# Mutating a minibinder against a PTS glucose-subfamily IIA component

The binder covers a surface of the PTS system glucose-subfamily IIA component from Bacillota where strands, loops and short helices present hydrophobic side chains among acidic and polar ones.

Target: MFNFFKKKEELKNNIVVNDDAIVAIADGQLIDVTTVPDPVFAEKMMGDSVAFTYDGDKVVLCSPANGELSVLFPTGHAFGITTKRGVELLVHCGVNTVEANGDGFTVLSKKQGDSVKAGDPIVEVDLKKLRAKYNMSTMLVVTNANAQTIQFIEPTTVKLGQSIIK

Starting binder, 83 residues: MSAPASPFRQRVLLALLAFVVSYPELKEELLRTGLRNLEALAEYVEEEVRRNGRVVADYEFPNGVVLRVVATRDGLEIERVKR

Here is the predicted structure of the unmutated complex.
Amino acid sequence: MFNFFKKKEELKNNIVVNDDAIVAIADGQLIDVTTVPDPVFAEKMMGDSVAFTYDGDKVVLCSPANGELSVLFPTGHAFGITTKRGVELLVHCGVNTVEANGDGFTVLSKKQGDSVKAGDPIVEVDLKKLRAKYNMSTMLVVTNANAQTIQFIEPTTVKLGQSIIK
Amino acid sequence: MSAPASPFRQRVLLALLAFVVSYPELKEELLRTGLRNLEALAEYVEEEVRRNGRVVADYEFPNGVVLRVVATRDGLEIERVKR
């Protein structure tokens, strides 16, 4: 039995939700994505979506669902989650933030291809640095609903791990 | 005539969208043309990987930007090819 190599240092938030859940990725404000100053996101061209904003100088963006970290940009500004239900989710932090070339983003312990649970930390964001140049709204997009019915809640204050769907 | 959608094709499409939306010049092409060409590219990548175990595909947008997609059954890389 190969359970000998447990690592105490794995980053976790101890959130337990079912495999249908889609949850807030950090403490903050859930907002209407149509207010984001980027027409691809604001027009929902890639699918139904919401956005988040945060008040602090720093935020850790976490997985919105149980599943796989199927896409992870080395620059840390975007990642994708494939849920256990086959729903495809894109998390994109900020508008045009690839231009920062990773400056202000710290990719944490998860790697592309890793299994994740909702609330697992993915990337730390230096909002204080990045807000000097960028709108730092984070977009969460359902790029493939995989025949699931997904209806987001209305804009509100949210906490990490809180369900954002009805 | 295409193969039915699969988890692999859906993952390829997610990666393509994540990449394209990140870069202004590619995002502009997405606004112009919608998703159809990226969906077709994901289908092509899936088919080539299924048949040959791997693919290297260069996809050129109308604005001249080229994406290189390198895929296997267990790996996917996308990059802009600059001239």
């Amino acid at each position: 039995m190969f359970n000998f190599f447990k690592k105490k240092e794995e980053l976790k938030n101890n959130i337990v939700v079912n495999d249908d859940a889609i949850v807030a990725i950090a403490d903050g404000q859930l907002i209407d994505v149509t207010t984001v100053p980027d027409p691809v996101f604001a027009e929902k061209m890639m699918g139904d979506s919401v956005a988040f904003t945060y008040d602090g100088d720093k935020v850790v963006l976490c997985s919105p669902a149980n599943g796989e970290l199927s896409v992870l940009f080395p620059t840390g500004h975007a990642f994708g989650i494939t849920t256990k239900r086959g729903v495809e989710l894109l998390v994109h932090c900020g508008v045009n933030t690839v231009e920062a070339n990773g400056d202000g983003f710290t990719v944490l312990s998860k790697k592309q291809g890793d299994s994740v649970k909702a609330g697992d930390p993915i990337v730390e964001v230096d909002l204080k640095k990045l807000r000097a140049k960028y709108n730092m709204s984070t977009m969460l997009v359902v790029t493939n609903a995989n025949a699931q019915t997904i209806q987001f809640i209305e804009p509100t204050t949210v906490k990490l791990g809180q369900s954002i769907i009805k | 005539m295409s193969a039915p959608a699969s988890p692999f094709r859906q993952r390829v499409l997610l990666a393509l969208l994540a990449f394209v939306v990140s870069y202004p010049e590619l995002k502009e092409e997405l606004l112009r043309t919608g998703l159809r060409n990226l969906e077709a590219l994901a289908e092509y990548v899936e088919e080539e990987v299924r048949r040959n175990g791997r693919v290297v595909a260069d996809y050129e947008f109308p604005n001249g930007v080229v994406l290189r997609v390198v895929a296997t059954r267990d790996g996917l890389e996308i990059e802009r090819v600059k001239r």

All structures here are computed, and every gain, loss or tie is an estimate rather than a measurement. Each trial mutates the running best, initially the starting binder.

## Trial 1: F19->Y, Y23->F, K27->N, L31->M

Binder F19 rests on target F73, and Y23 on target V98. In helix 2, K27 pairs with target D38, hydrogen-bonds to N96 and touches V40, while L31 covers target P39, V40 and M45.

The variant comes out far behind in the prediction. Y19, F23 and M31 keep the old contacts, but N27 trades the salt bridge for a hydrogen bond and loses N96. The missing charge is a plausible cause, though not isolated.

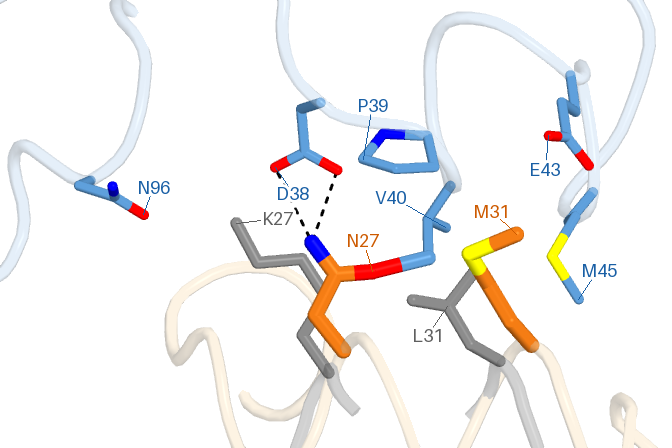
L31->M and K27->N near target D38, V40 and M45, with old side chains gray, new ones orange and target residues blue. In every panel, a dashed line is a polar contact in that particular model; only those that persist from model to model count as bonds in the text.

## Trial 2: R11->L, L14->F, L17->V, G34->V

In helix 1, R11 pairs with target E68 and touches S70, L14 sits on target V71, G80, E88 and L90, and L17 meets target M46 and T143. Loop residue G34 grazes target M45.

The prediction puts this design far behind. It finds no reliable binding position, so there are no contacts to explain the loss.

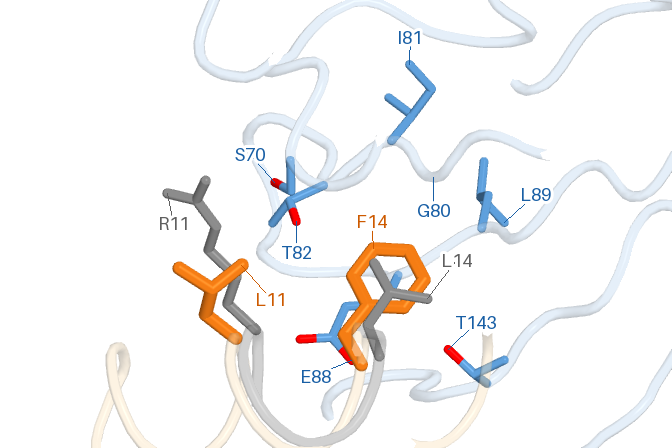
L14->F and R11->L near target S70, G80 and E88.

## Trial 3: Q10->D, F19->K

Binder Q10 touches target E88 and hydrogen-bonds to N144, and F19 lies against target F73.

The pair finishes far behind in the prediction. Both new residues keep the same partners, but an acid beside E88 or a charge against an aromatic ring could be costly.

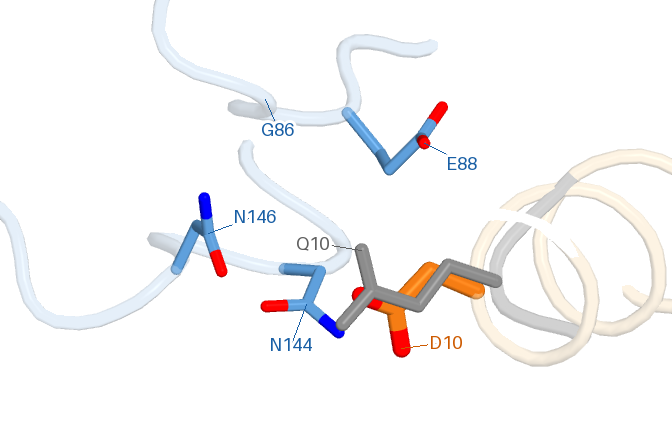
Q10->D near target E88 and N144.

## Trial 4: L14->F, L76->V

Binder L14 occupies the patch around target V71, G80 and L90. L76, in strand 3, only brushes target Q112.

This design comes out ahead in the prediction and becomes the running best. F14 additionally reaches target I81, L89 and T143, while V76 stays peripheral. Fuller packing may help, although neither mutation is tested alone.

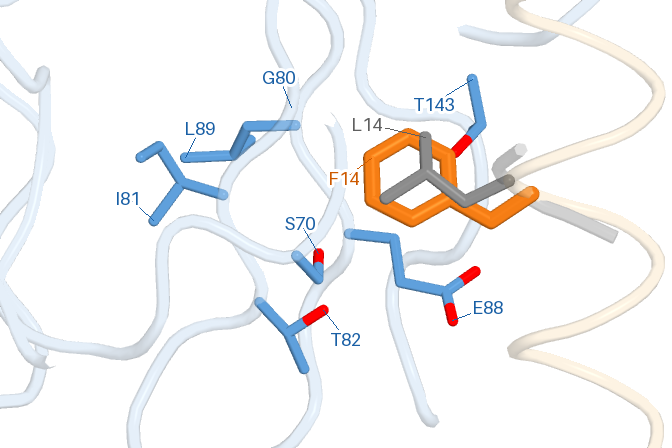
L14->F near target G80, I81, L89 and T143.

## Trial 5: R11->E, S22->D, L30->F, G34->E

Binder R11 pairs with target E68, S22 hydrogen-bonds to target H77, L30 touches target V40 and M46, and G34 skims target M45.

In the prediction, the variant falls far behind, with no dependable placement on the target. Adding acids against an already acidic surface may contribute, particularly E11 opposite target E68.

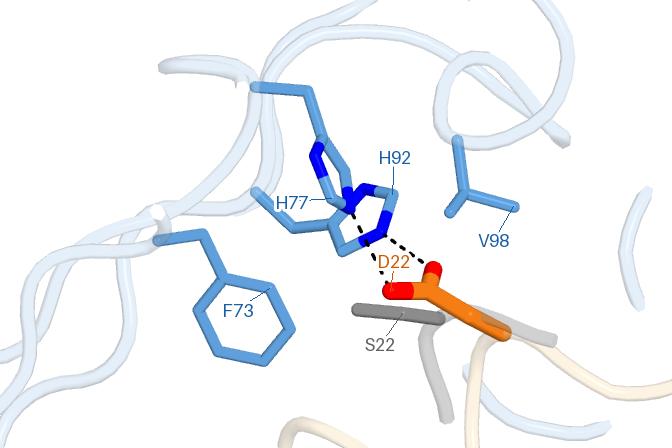
S22->D near target F73, H77 and H92.

## Trial 6: S22->T, L30->V

Binder S22 hydrogen-bonds to target H77, and L30 leans on target V40 and M46.

These mutations come out behind in the prediction. T22 keeps the hydrogen bond and adds target V98, while V30 exchanges its partners for target M45. Shorter reach at 30 or crowding at 22 could be responsible.

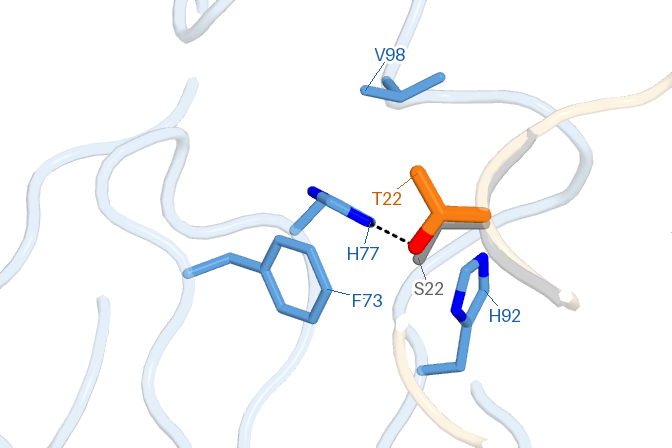
S22->T near target H77 and V98.

## Trial 7: Q10->G, F14->L, P24->R, D74->S

Binder Q10 hydrogen-bonds to target N144, F14 fills the patch around target L90, and P24 touches target N96. D74 has no lasting target contact.

The prediction places this design ahead, making it the running best, with V76 carried along. R24 keeps N96 and gains a salt bridge to target E99, a plausible source of improvement. G10 gives up the hydrogen bond and L14 returns to its smaller footprint, so neither that bond nor the aromatic ring appears essential.

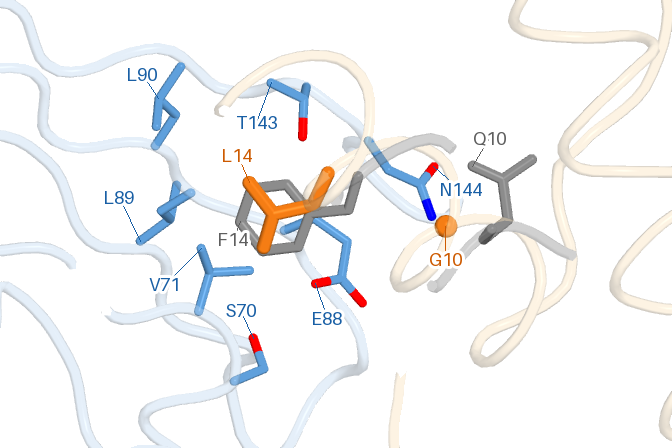
F14->L and Q10->G near target V71, E88, L90 and N144.

## Trial 8: R11->H, L17->V, R24->N, V76->F

Binder R11 and R24 pair with target E68 and E99, respectively. L17 touches target M46 and T143, and V76 grazes target Q112.

The result lands far behind in the prediction. Both salt bridges vanish, H11 hydrogen-bonds to target E88 instead, and V17 loses T143. F76 remains marginal. Lost charge pairing and thinner packing may both matter.

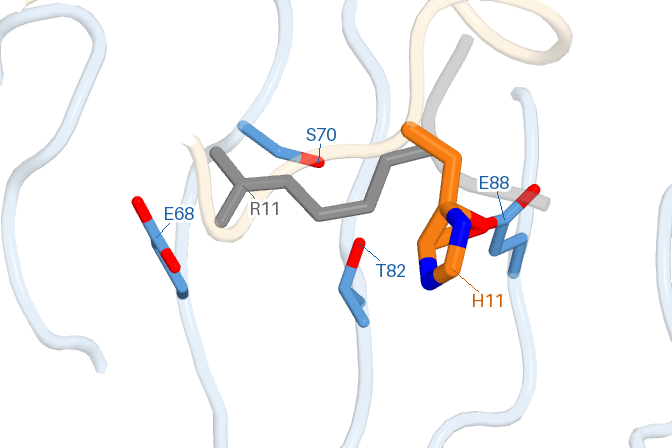
R11->H near target E68, T82 and E88.

## Trial 9: L17->F, K27->E

Binder L17 lies on target M46 and T143, while K27 engages target D38, V40 and N96.

This pair trails far behind in the prediction. E27 puts a negative charge beside D38, and that likely repulsion fits the loss in trial 1, which also removed the lysine. F17 spreads onto target V40, F41 and L90, but binder V21 loses target M46, so the ring may also disturb neighbouring packing.

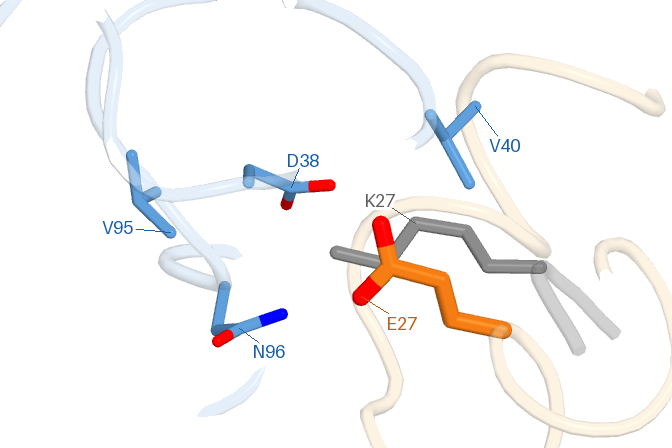
K27->E near target D38, V40 and N96.

## Trial 10: F19->L, L30->T, G34->V, V76->S

Binder F19 contacts target F73. The others make only glancing contacts: L30 with target V40 and M45, G34 with M45, and V76 with Q112.

The design comes out far behind in the prediction and has no credible docked arrangement. As in trials 2 and 5, G34 is replaced, suggesting that the loop may need glycine's flexibility.

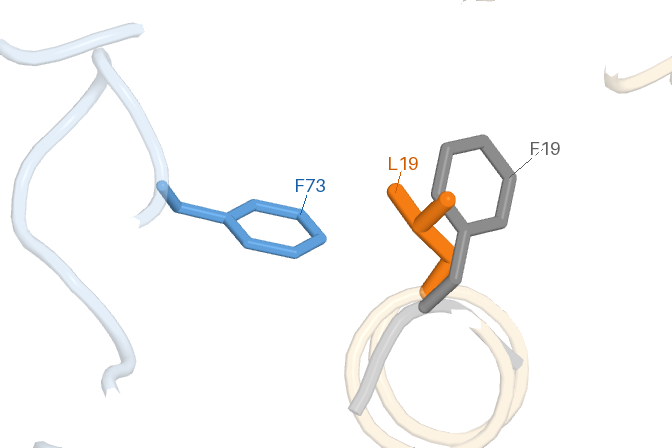
F19->L beside target F73.

## Trial 11: F19->L, I78->V

Binder F19 sits against target F73, while I78, in strand 3, makes no persistent target contact.

The prediction is about level, and the running best stays. L19 still meets F73 and V78 remains off the interface. Leucine appears adequate at 19, which points to the other mutations in trial 10.

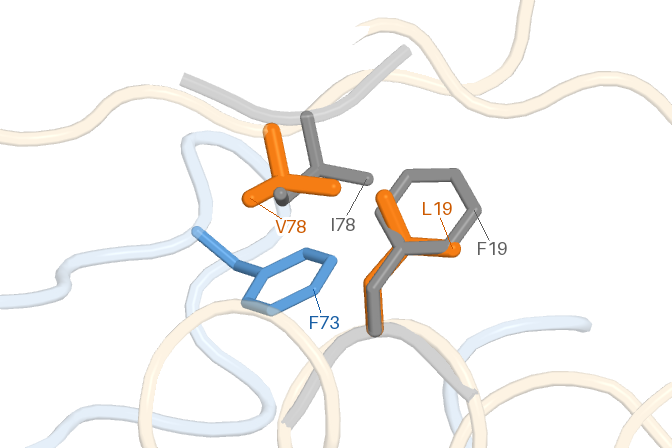
F19->L and I78->V, with target F73.

## Trial 12: G10->R, F19->L

Binder G10 scarcely reaches target E88 and N144, and F19 rests on target F73.

The variant comes out behind in the prediction. R10 forms a salt bridge with target E88 and hydrogen bonds to N146 and the G86 backbone. Since L19 was tolerated in trial 11, arginine is the likelier cause, though its contacts do not explain why.

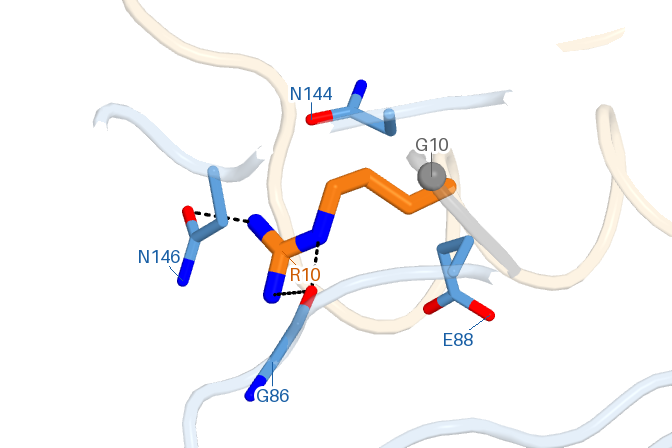
G10->R near target G86, E88 and N146.

## Trial 13: E47->R, K82->G

Neither binder E47, in helix 3, nor K82, near the chain's end, holds a regular target contact.

The prediction is essentially unchanged, and neither mutation is kept. Both new residues stay off the interface, which probably explains the indifference to charge.

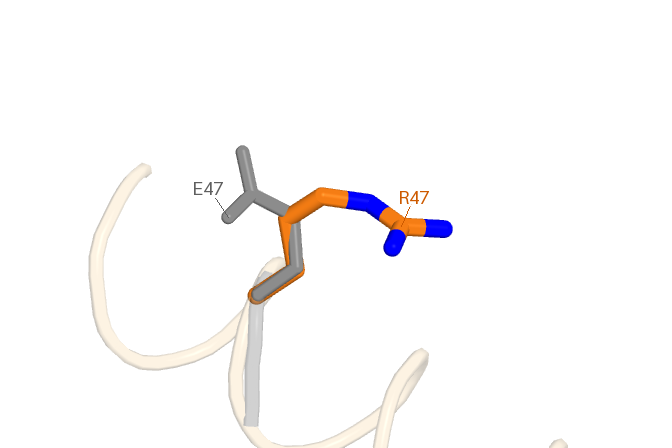
E47->R, with no target residue near enough to draw.

## Trial 14: P7->G, G10->H

Early in helix 1, P7 brushes target E88, and G10 brushes target E88 and N144.

This pair roughly ties in the prediction and is not carried forward. G7 remains marginal and H10 settles against N144, a contact that seems to add little.

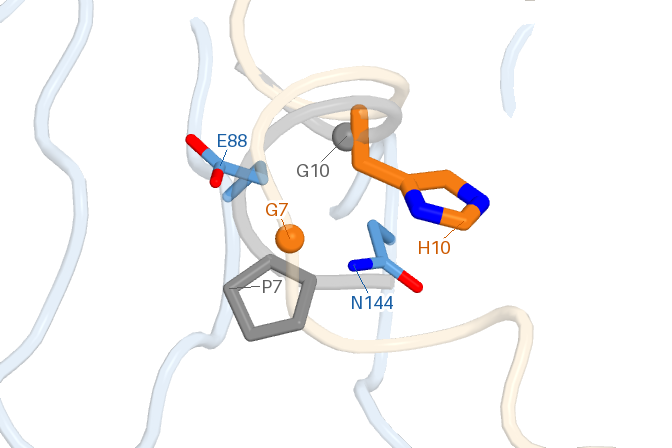
G10->H and P7->G near target E88 and N144.

## Trial 15: R11->F, L30->I

Binder R11 pairs with target E68 and touches T82. L30 lightly meets target V40 and M45.

The design draws about even in the prediction, leaving the running best in place. F11 lies on target S70 and makes a backbone hydrogen bond with E88, I30 contacts target V40, and binder L35 gains target M46. These contacts may offset the lost salt bridge.

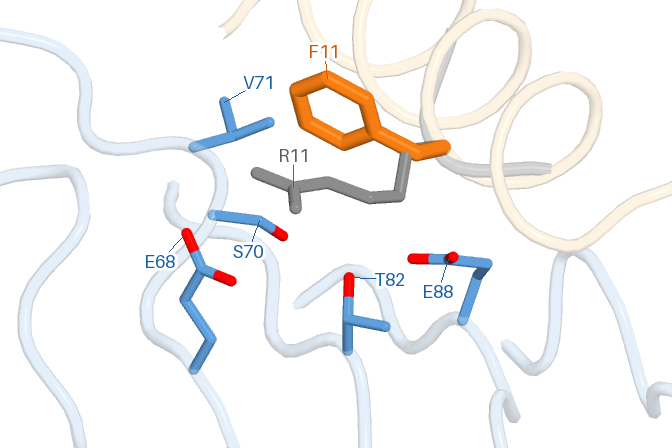
R11->F near target E68, S70 and E88.

## What this target wants from a binder

The overall best comes from trial 7. It carries Q10->G, P24->R, D74->S and L76->V, and comes out ahead of the start with a confidently predicted interface.

Final binder: MSAPASPFRGRVLLALLAFVVSYRELKEELLRTGLRNLEALAEYVEEEVRRNGRVVADYEFPNGVVLRVVATRSGVEIERVKR

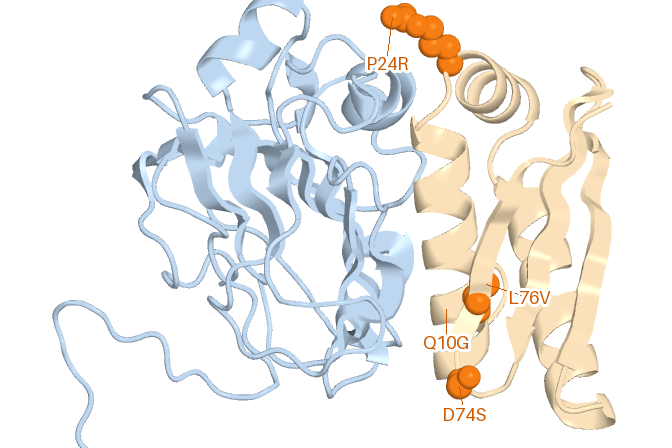
The final complex, with the target pale blue, the binder pale orange and side chains that differ from the start as orange spheres.

The predictions favor a hydrophobic centre. Binder L14 covers target V71 and L90, with phenylalanine also accepted. Binder L17, V21 and L31 cover the region around target V40, F41, M45 and M46. Position 19 takes phenylalanine or leucine against target F73, and Y23 rests on target V98. Small, polar S22 supplies a hydrogen bond to target H77.

Around that centre, the predictions favor positive side chains facing particular target acids: K27 at D38 and R24 at E99. Binder R11 at target E68 appears more replaceable, and position 10 can be as small as glycine.

Designs fare worse with acids at 10, 11, 22 or 27, lysine at 19, smaller residues at 30, or replacements for L17 or G34, although all these mutations come in combinations. An extra salt bridge is no guarantee of better predicted binding, as R10 shows.